Client: How can a helical minibinder grip a site made largely of strands, where oily side chains lie among tyrosines and polar groups? My target is an RHS repeat domain-containing protein from Desulfocucumis palustris.

Target: DLNNNTITYGYEGDLLTGVTDTAGRTTAITYNQENKISNIKDQRENPTSYTYDSEGNLETVTDPMGYITRYGYDANHNLVEVTSPAGTKYRLSYDAEGHLTGAADGLNNTTEFTWNFQDGLSELTDP

Starting binder: SEEIKEAIQKLAKSLKELNKMMQEIEKEIENAPSEAERQFYENMYQIAQVKSPWLAAIIFFLKQQ

In silico complex, binder last:
């Protein structure tokens, strides 16, 4: 149908709440009271949910199967801890420029690596 | 060990695609035709931004296995 070759957008005020592709499949976006994304339902109606801490940082992501990843931050809002759905904790460290320079698991094993924002992860070193 | 090696390769590819997507989102923020689209892309950037160091950390720990 020639009339269905248009991507369409749904809005609620100044917020984008829906995108419908040319096949009529819709992605739905829901926001919390601070206008941050709280839920995205993909074109197969699989939801991913998001929560935020009191300072506006992303705190949890819950995938469609209910698996929760939790994020923790330092006073400077750097991501310093990730808790996997299995409960494994990763601690992250940064240089003065804010680049990720190291990670450690819950056993205090550490590795240093160089992060290049253009190329992603570029180097790993053992402690 | 072969399972870990394959997992590392898949995660590295995912990280590369995520970084490329983040660069595309930055361009969309700069060129957004409306406040609604700019806010959406800024939200998406925040969400994507958190995943990048997490994926790097997971790849790193898998390499220790």
């Amino acid at each position: 149908d020639l009339n269905n070759n248009t991507i369409t957008y749904g809005y609620e005020g100044d917020l984008l709440t829906g995108v419908t592709d040319t096949a009529g499949r819709t992605t739905a976006i829901t926001y919390n009271q601070e206008n941050k994304i709280s839920n995205i339902k993909d074109q197969r109606e699989n939801p991913t949910s998001y929560t935020y801490d009191s300072e506006g940082n992303l705190e949890t992501v819950t995938d469609p199967m209910g698996y929760i990843t939790r994020y923790g931050y330092d006073a400077n809002h750097n991501l310093v801890e990730v808790t996997s759905p299995a409960g494994t904790k990763y601690r992250l460290s940064y240089d003065a420029e804010g680049h990720l320079t190291g990670a450690a698991d819950g056993l205090n094993n550490t590795t240093e690596f160089t992060w290049n924002f253009q190329d992603g992860l570029s180097e790993l070193t053992d402690p | 060990s072969e399972e870990i090696k394959e997992a590392i390769q898949k995660l590295a590819k995912s990280l590369k695609e995520l970084n490329k997507m983040m660069q595309e989102i930055e361009k969309e923020i700069e060129n957004a035709p409306s406040e609604a689209e700019r806010q959406f892309y800024e939200n998406m950037y925040q969400i994507a931004q958190v995943k990048s160091p997490w994926l790097a950390a997971i790849i790193f720990f898998l390499k220790q296995q």

Consultant: It must cover the oily patches without burying polar groups unpaired. The structures and outcomes here are all predictions, and experiments might disagree.

Client: Take N19L, P53L and W54T. Binder Asn19 grazes target Gly120, while Pro53 meets target Leu79 and Trp54 target Val82.

Consultant: This mutant ranks far higher and becomes the parent sequence. Leu53 spans target Leu79 and Leu100, Thr54 keeps target Val82, and Leu19 has no lasting partner. The binder shifts, bringing its Ala57 and Ile58 onto target Leu92 and Tyr90. Removing a helix-straining proline and a bulky ring may improve the seating, though their effects cannot be separated.

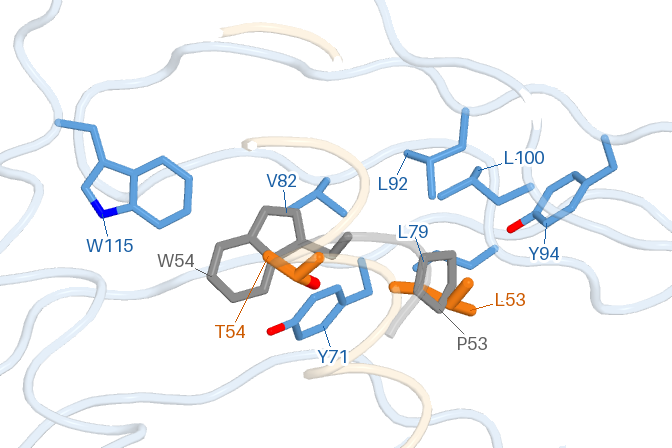
P53L and W54T near target Leu79, Val82 and Leu100, with old side chains gray, new ones orange and target residues blue. These views use one predicted model apiece and draw its polar contacts as dashes; a bond that most other predictions lack is treated as absent in the text.

Client: What about F40D, L55F and F60K? Phe40 covers target Leu16, Tyr31 and Ile37, Leu55 has no regular contact, and Phe60 lies along target Leu100 through Gly102.

Consultant: Predicted binding is much weaker. The binder moves, and none of the new residues holds a contact. Charged groups probably substitute poorly for rings here, especially aspartate on that greasy patch.

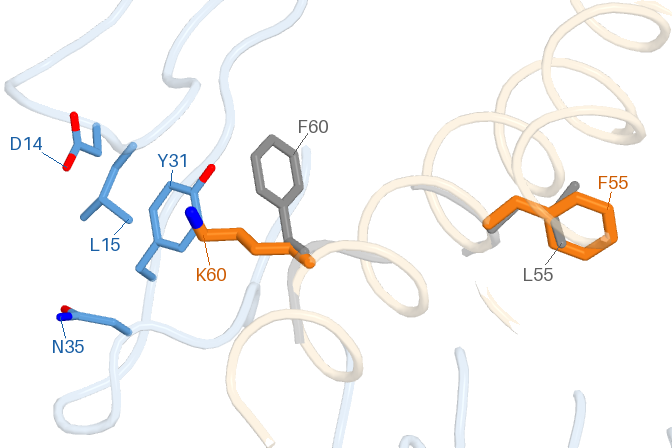
F60K and L55F, with target Asp14, Leu15, Tyr31 and Asn35.

Client: And A7S, F40H and F61T? Ala7 is unengaged, Phe40 covers that same patch, and Phe61 touches target Tyr90, Asp105 and Phe113.

Consultant: The mutant ranks far lower and cannot be placed reliably. Two more polar replacements for phenylalanine may sacrifice hydrophobic burial.

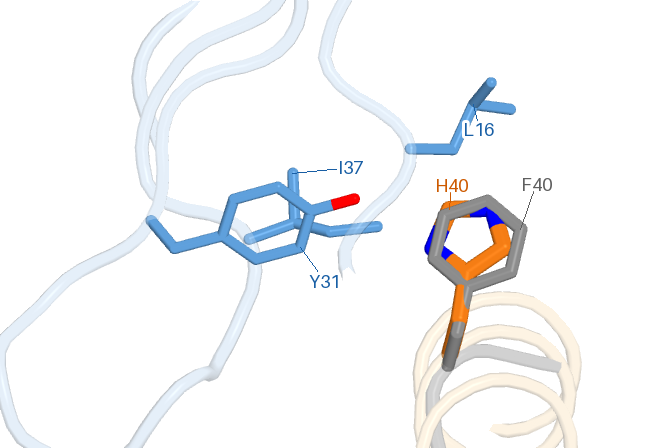
F40H laid onto the parent pose, beside target Leu16, Tyr31 and Ile37.

Client: Consider F40W, N43D, T54I and F60L. Both phenylalanines sit as before, Thr54 meets target Val82, and Asn43 hydrogen-bonds to target Tyr52 and the Ile37 backbone.

Consultant: The modelled interface deteriorates sharply, leaving the arrangement uncertain. Aspartate lacks the amide's hydrogen-bond donor and tryptophan may be oversized, but any of these changes could be responsible.

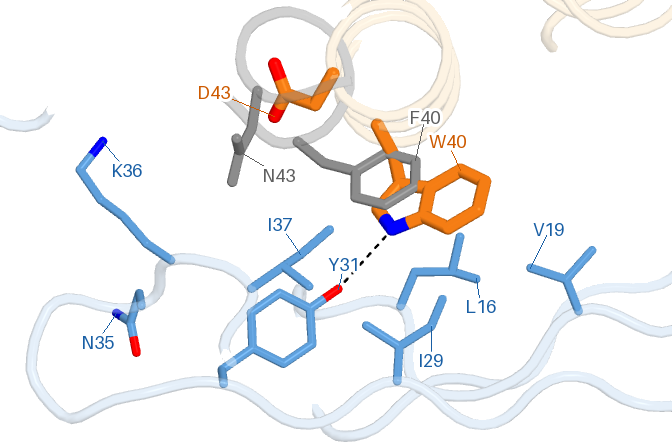
F40W and N43D near target Leu16, Tyr31, Lys36 and Ile37.

Client: How about Q46D, I47L, L55F and I58R? Gln46 hydrogen-bonds to target Lys36 and Gly56, Ile47 touches target Ile37 and Tyr50, Leu55 is unengaged, and Ile58 meets target Tyr90 and Trp115.

Consultant: Together they are predicted to destabilize the complex greatly. In a shifted pose, Leu47 adds target Leu58, but Asp46 only brushes target Lys36 and Arg58 finds no stable partner. Lost hydrogen bonds and packing against the aromatic rings probably outweigh the gain.

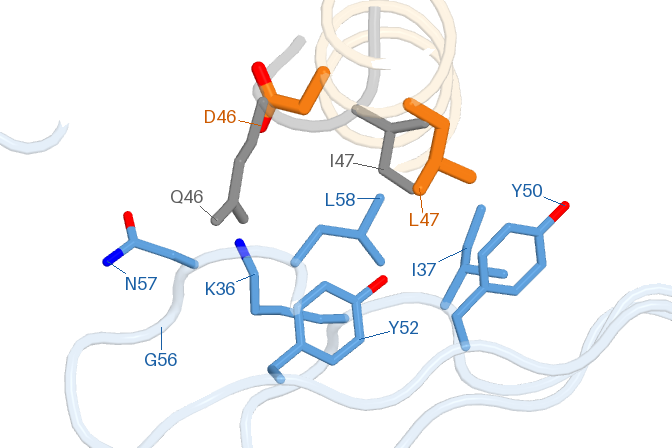
I47L and Q46D near target Lys36, Ile37, Tyr50 and Leu58.

Client: What of N43L, V50A and F60L? Asn43 makes its hydrogen bonds, Val50 contacts target Leu58 and Tyr71, and Phe60 follows target Leu100 through Gly102.

Consultant: The modelled interaction gets much weaker. Leu43 reaches target Ile37, Tyr50 and Leu58, but its side chain cannot hydrogen-bond. Ala50 keeps only target Tyr71, and Leu60 only target Gly102. The displaced binder also loses its Gln46 bonds, so extra grease apparently cannot replace polar anchoring.

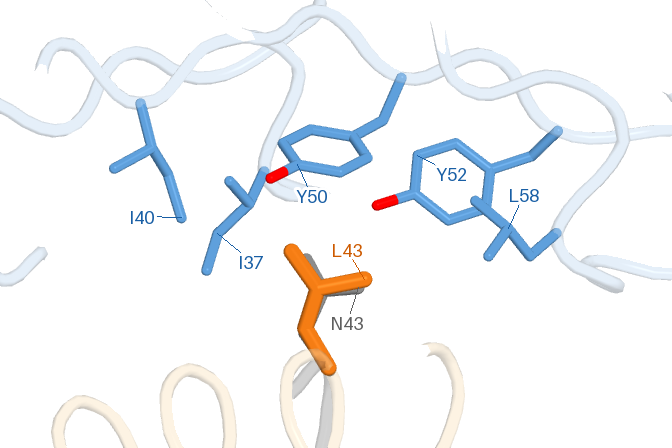
N43L among target Ile37, Tyr50, Tyr52 and Leu58.

Client: And A36Y, F40I and V50F? Ala36 rests on target Asp14, with Phe40 and Val50 on their hydrophobic patches.

Consultant: This ranks far lower, with no dependable placement. The new rings may crowd the interface, while isoleucine may cover less than phenylalanine.

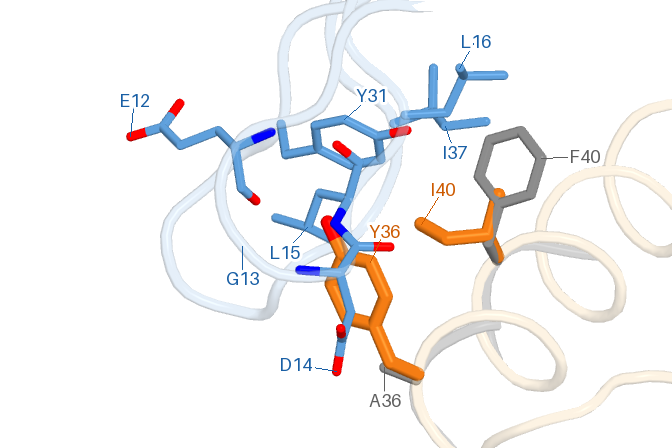
F40I and A36Y laid onto the parent pose, near target Asp14, Leu16 and Ile37.

Client: What happens with M44W and L62W? Met44 touches target Ile37, and Leu62 target Phe113.

Consultant: Predicted binding is far weaker, and the geometry is unresolved. Tryptophan may be too bulky at one or both positions, though no contacts confirm that.

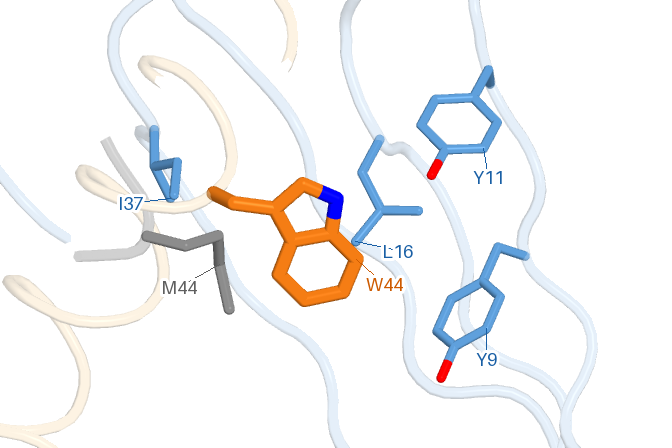
M44W near target Tyr9, Tyr11, Leu16 and Ile37.

Client: Take I47V and V50A. Ile47 lies against target Ile37 and Tyr50, and Val50 against target Leu58 and Tyr71.

Consultant: The mutant ranks much lower and lacks a trustworthy pose. Trimming both side chains plausibly leaves this hydrophobic stretch underfilled.

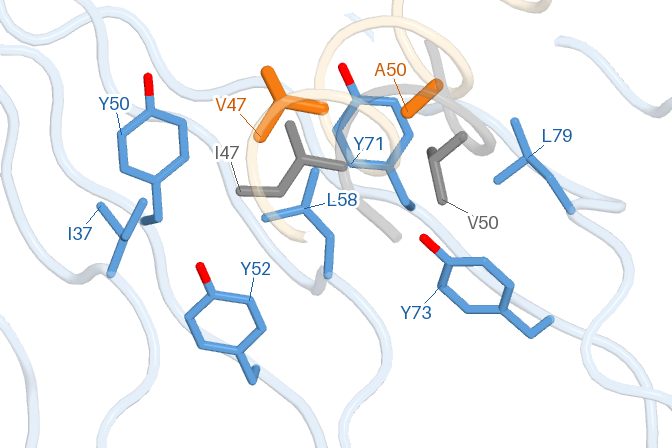
V50A and I47V facing target Ile37, Tyr50, Leu58 and Tyr71.

Client: How do M44R, F61W and L62D fare? Met44 meets target Ile37, Phe61 target Tyr90, Asp105 and Phe113, and Leu62 that same Phe113.

Consultant: The modelled interface deteriorates badly. The binder repositions, Arg44 and Asp62 disengage, and Trp61 lands on target Pro85. The cost of burying charges on nonpolar surfaces may contribute.

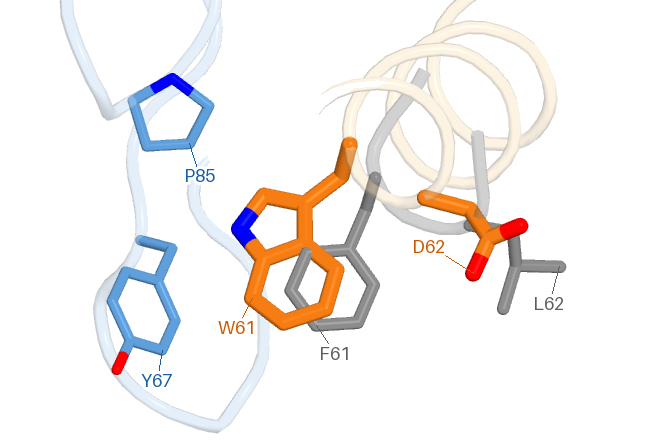
F61W and L62D, with target Tyr67 and Pro85.

Client: And I58A with Q64M? Ile58 contacts target Tyr90 and Trp115, while Gln64 skims target Ala103.

Consultant: The pair is predicted to destabilize the complex severely, and no clear docking emerges. Alanine is probably too short to reach those rings, although the methionine could also matter.

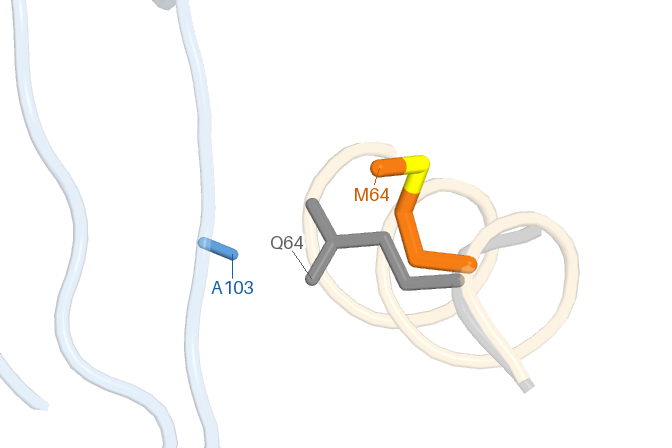
Q64M laid onto the parent pose, beside target Ala103.

Client: What about V50P and F60E? Val50 touches target Leu58 and Tyr71, and Phe60 target Leu100 through Gly102.

Consultant: Predicted binding is stronger, making this the parent sequence. Pro50 keeps target Tyr71, and Glu60 lies against target Phe113. The pose shifts, engaging the first helix through binder Leu15 and Lys16 on target Leu124 and Leu121. Asn43 trades its bond to target Tyr52 for the target's Asn35 backbone. Neither change obviously helps locally, so the benefit may come from repositioning.

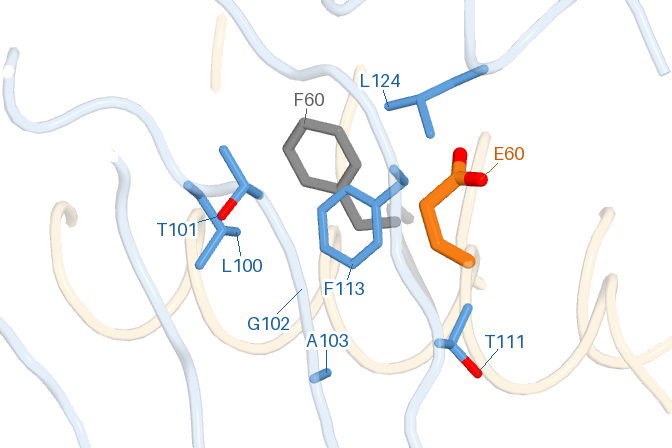
F60E near target Leu100, Phe113 and Leu124.

Client: Consider P50Q and T54I. Pro50 sits on target Tyr71, and Thr54 on target Val82.

Consultant: The mutant ranks far lower, without a reliable pose. Glutamine may be too long and polar where compact valine and proline fit, but isoleucine may share the blame.

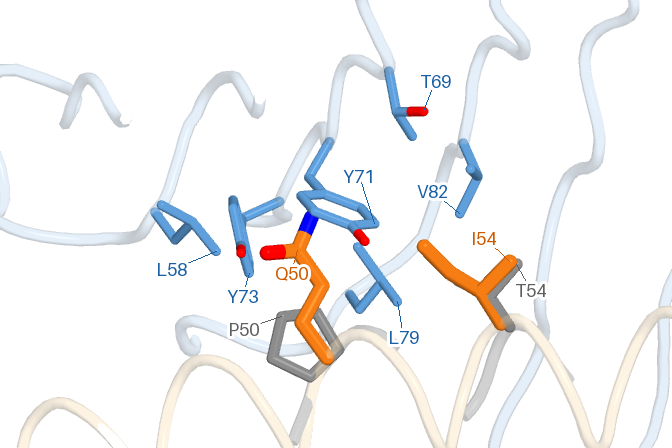
P50Q and T54I laid onto the parent pose, near target Tyr71, Leu79 and Val82.

Client: What of N43Q, Q49K, A56I and F61L? Asn43 bonds to the target backbone at Asn35 and Ile37, Gln49 is unengaged, Ala56 touches target Trp115, and Phe61 now meets target Asp105 and Asn109.

Consultant: The modelled interface improves, and this becomes the parent sequence. Gln43 keeps both backbone bonds, and Lys49 stays free. Ile56 reaches target Leu100, Phe113 and Trp115, while Leu61 nestles among target Tyr90, Ala103, Ala104 and Asn109 through Thr111. Binder Lys63 swaps a backbone bond for a salt bridge with target Glu123, though Gln46 loses its hydrogen bonds. Fuller aliphatic packing is a plausible explanation, but no single change is isolated.

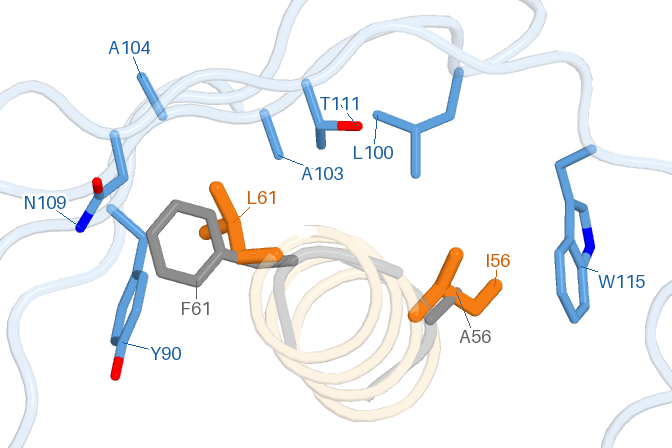
F61L and A56I among target Tyr90, Leu100, Ala103 and Trp115.

Client: And L53M, T54I, L61P and K63R? Leu53 contacts target Leu79 and Leu100, Thr54 target Val82, Leu61 its niche, and Lys63 target Glu123.

Consultant: The modelled interaction gets weaker. As the binder shifts, Met53 adds target Leu92 and Tyr94, and Ile54 adds target Tyr90, Leu92 and Trp115. However, Pro61 and Arg63 disengage, and the first helix loses contacts with target Phe117 and Thr125. Those losses seem to outweigh the richer central packing.

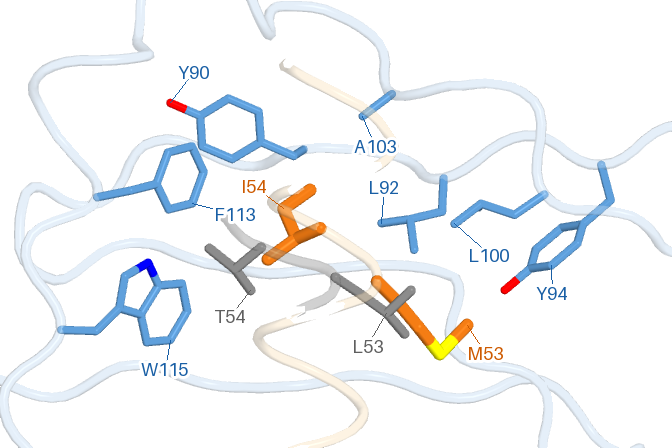
L53M and T54I near target Tyr90, Leu92, Tyr94 and Trp115.

Client: How about E37D and L61P? Glu37 hydrogen-bonds to target Tyr11, and Leu61 fills the niche beside target Tyr90.

Consultant: Predicted binding is much weaker, with no convincing placement. Proline may distort the helix and vacate the niche, while the shorter aspartate may miss the tyrosine.

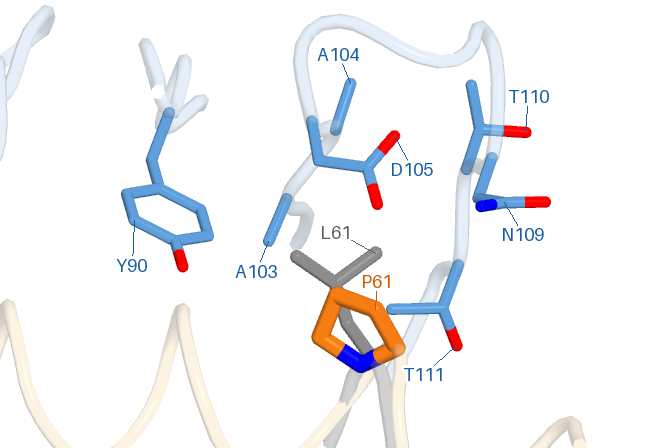
L61P laid onto the parent pose, near target Tyr90, Ala103 and Thr111.

Client: Which design is best overall?

Consultant: The one carrying N19L, N43Q, Q49K, V50P, P53L, W54T, A56I, F60E and F61L. It ranks far higher than the start, and its interface is confidently predicted.

Final binder: SEEIKEAIQKLAKSLKELLKMMQEIEKEIENAPSEAERQFYEQMYQIAKPKSLTLIAIIELLKQQ

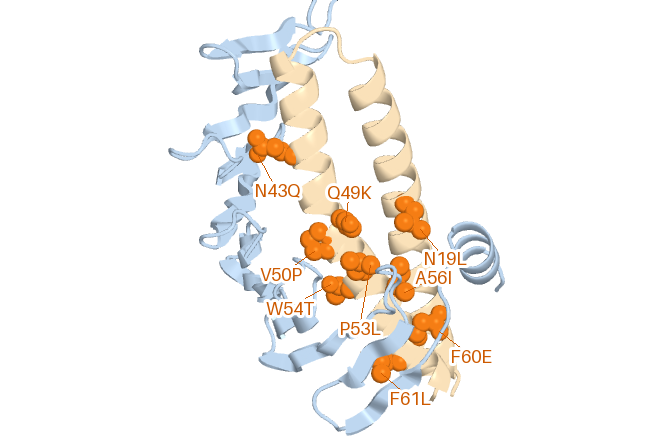
The whole final complex, with the target pale blue, the binder pale orange and side chains that differ from the start as orange spheres.

Client: So what does this target want?

Consultant: The predictions favor a hydrophobic stripe along the binder's second helix. It runs from Phe40 on target Leu16 and Ile37, through Met44 and Ile47, to medium aliphatic side chains at 53, 56, 58 and 61 around target Leu100, Trp115 and Tyr90. Compact residues suit the middle, with proline or valine at 50 and threonine at 54. The first helix adds binder Leu15 on target Trp115 and Leu124, and Leu19 on target Phe117.

The favored polar anchors are an amide at 43 for the target backbone, Glu37 for target Tyr11 and Lys63 for target Glu123. Glutamate is tolerated at 60, despite lying near that same negative charge.

The predictions disfavor replacing Phe40, putting charges at 44, 58 or 62, adding large rings to the stripe, trimming 50 or 58 to alanine, and placing proline at 61. Because every mutant combines changes, each of these preferences remains an inference.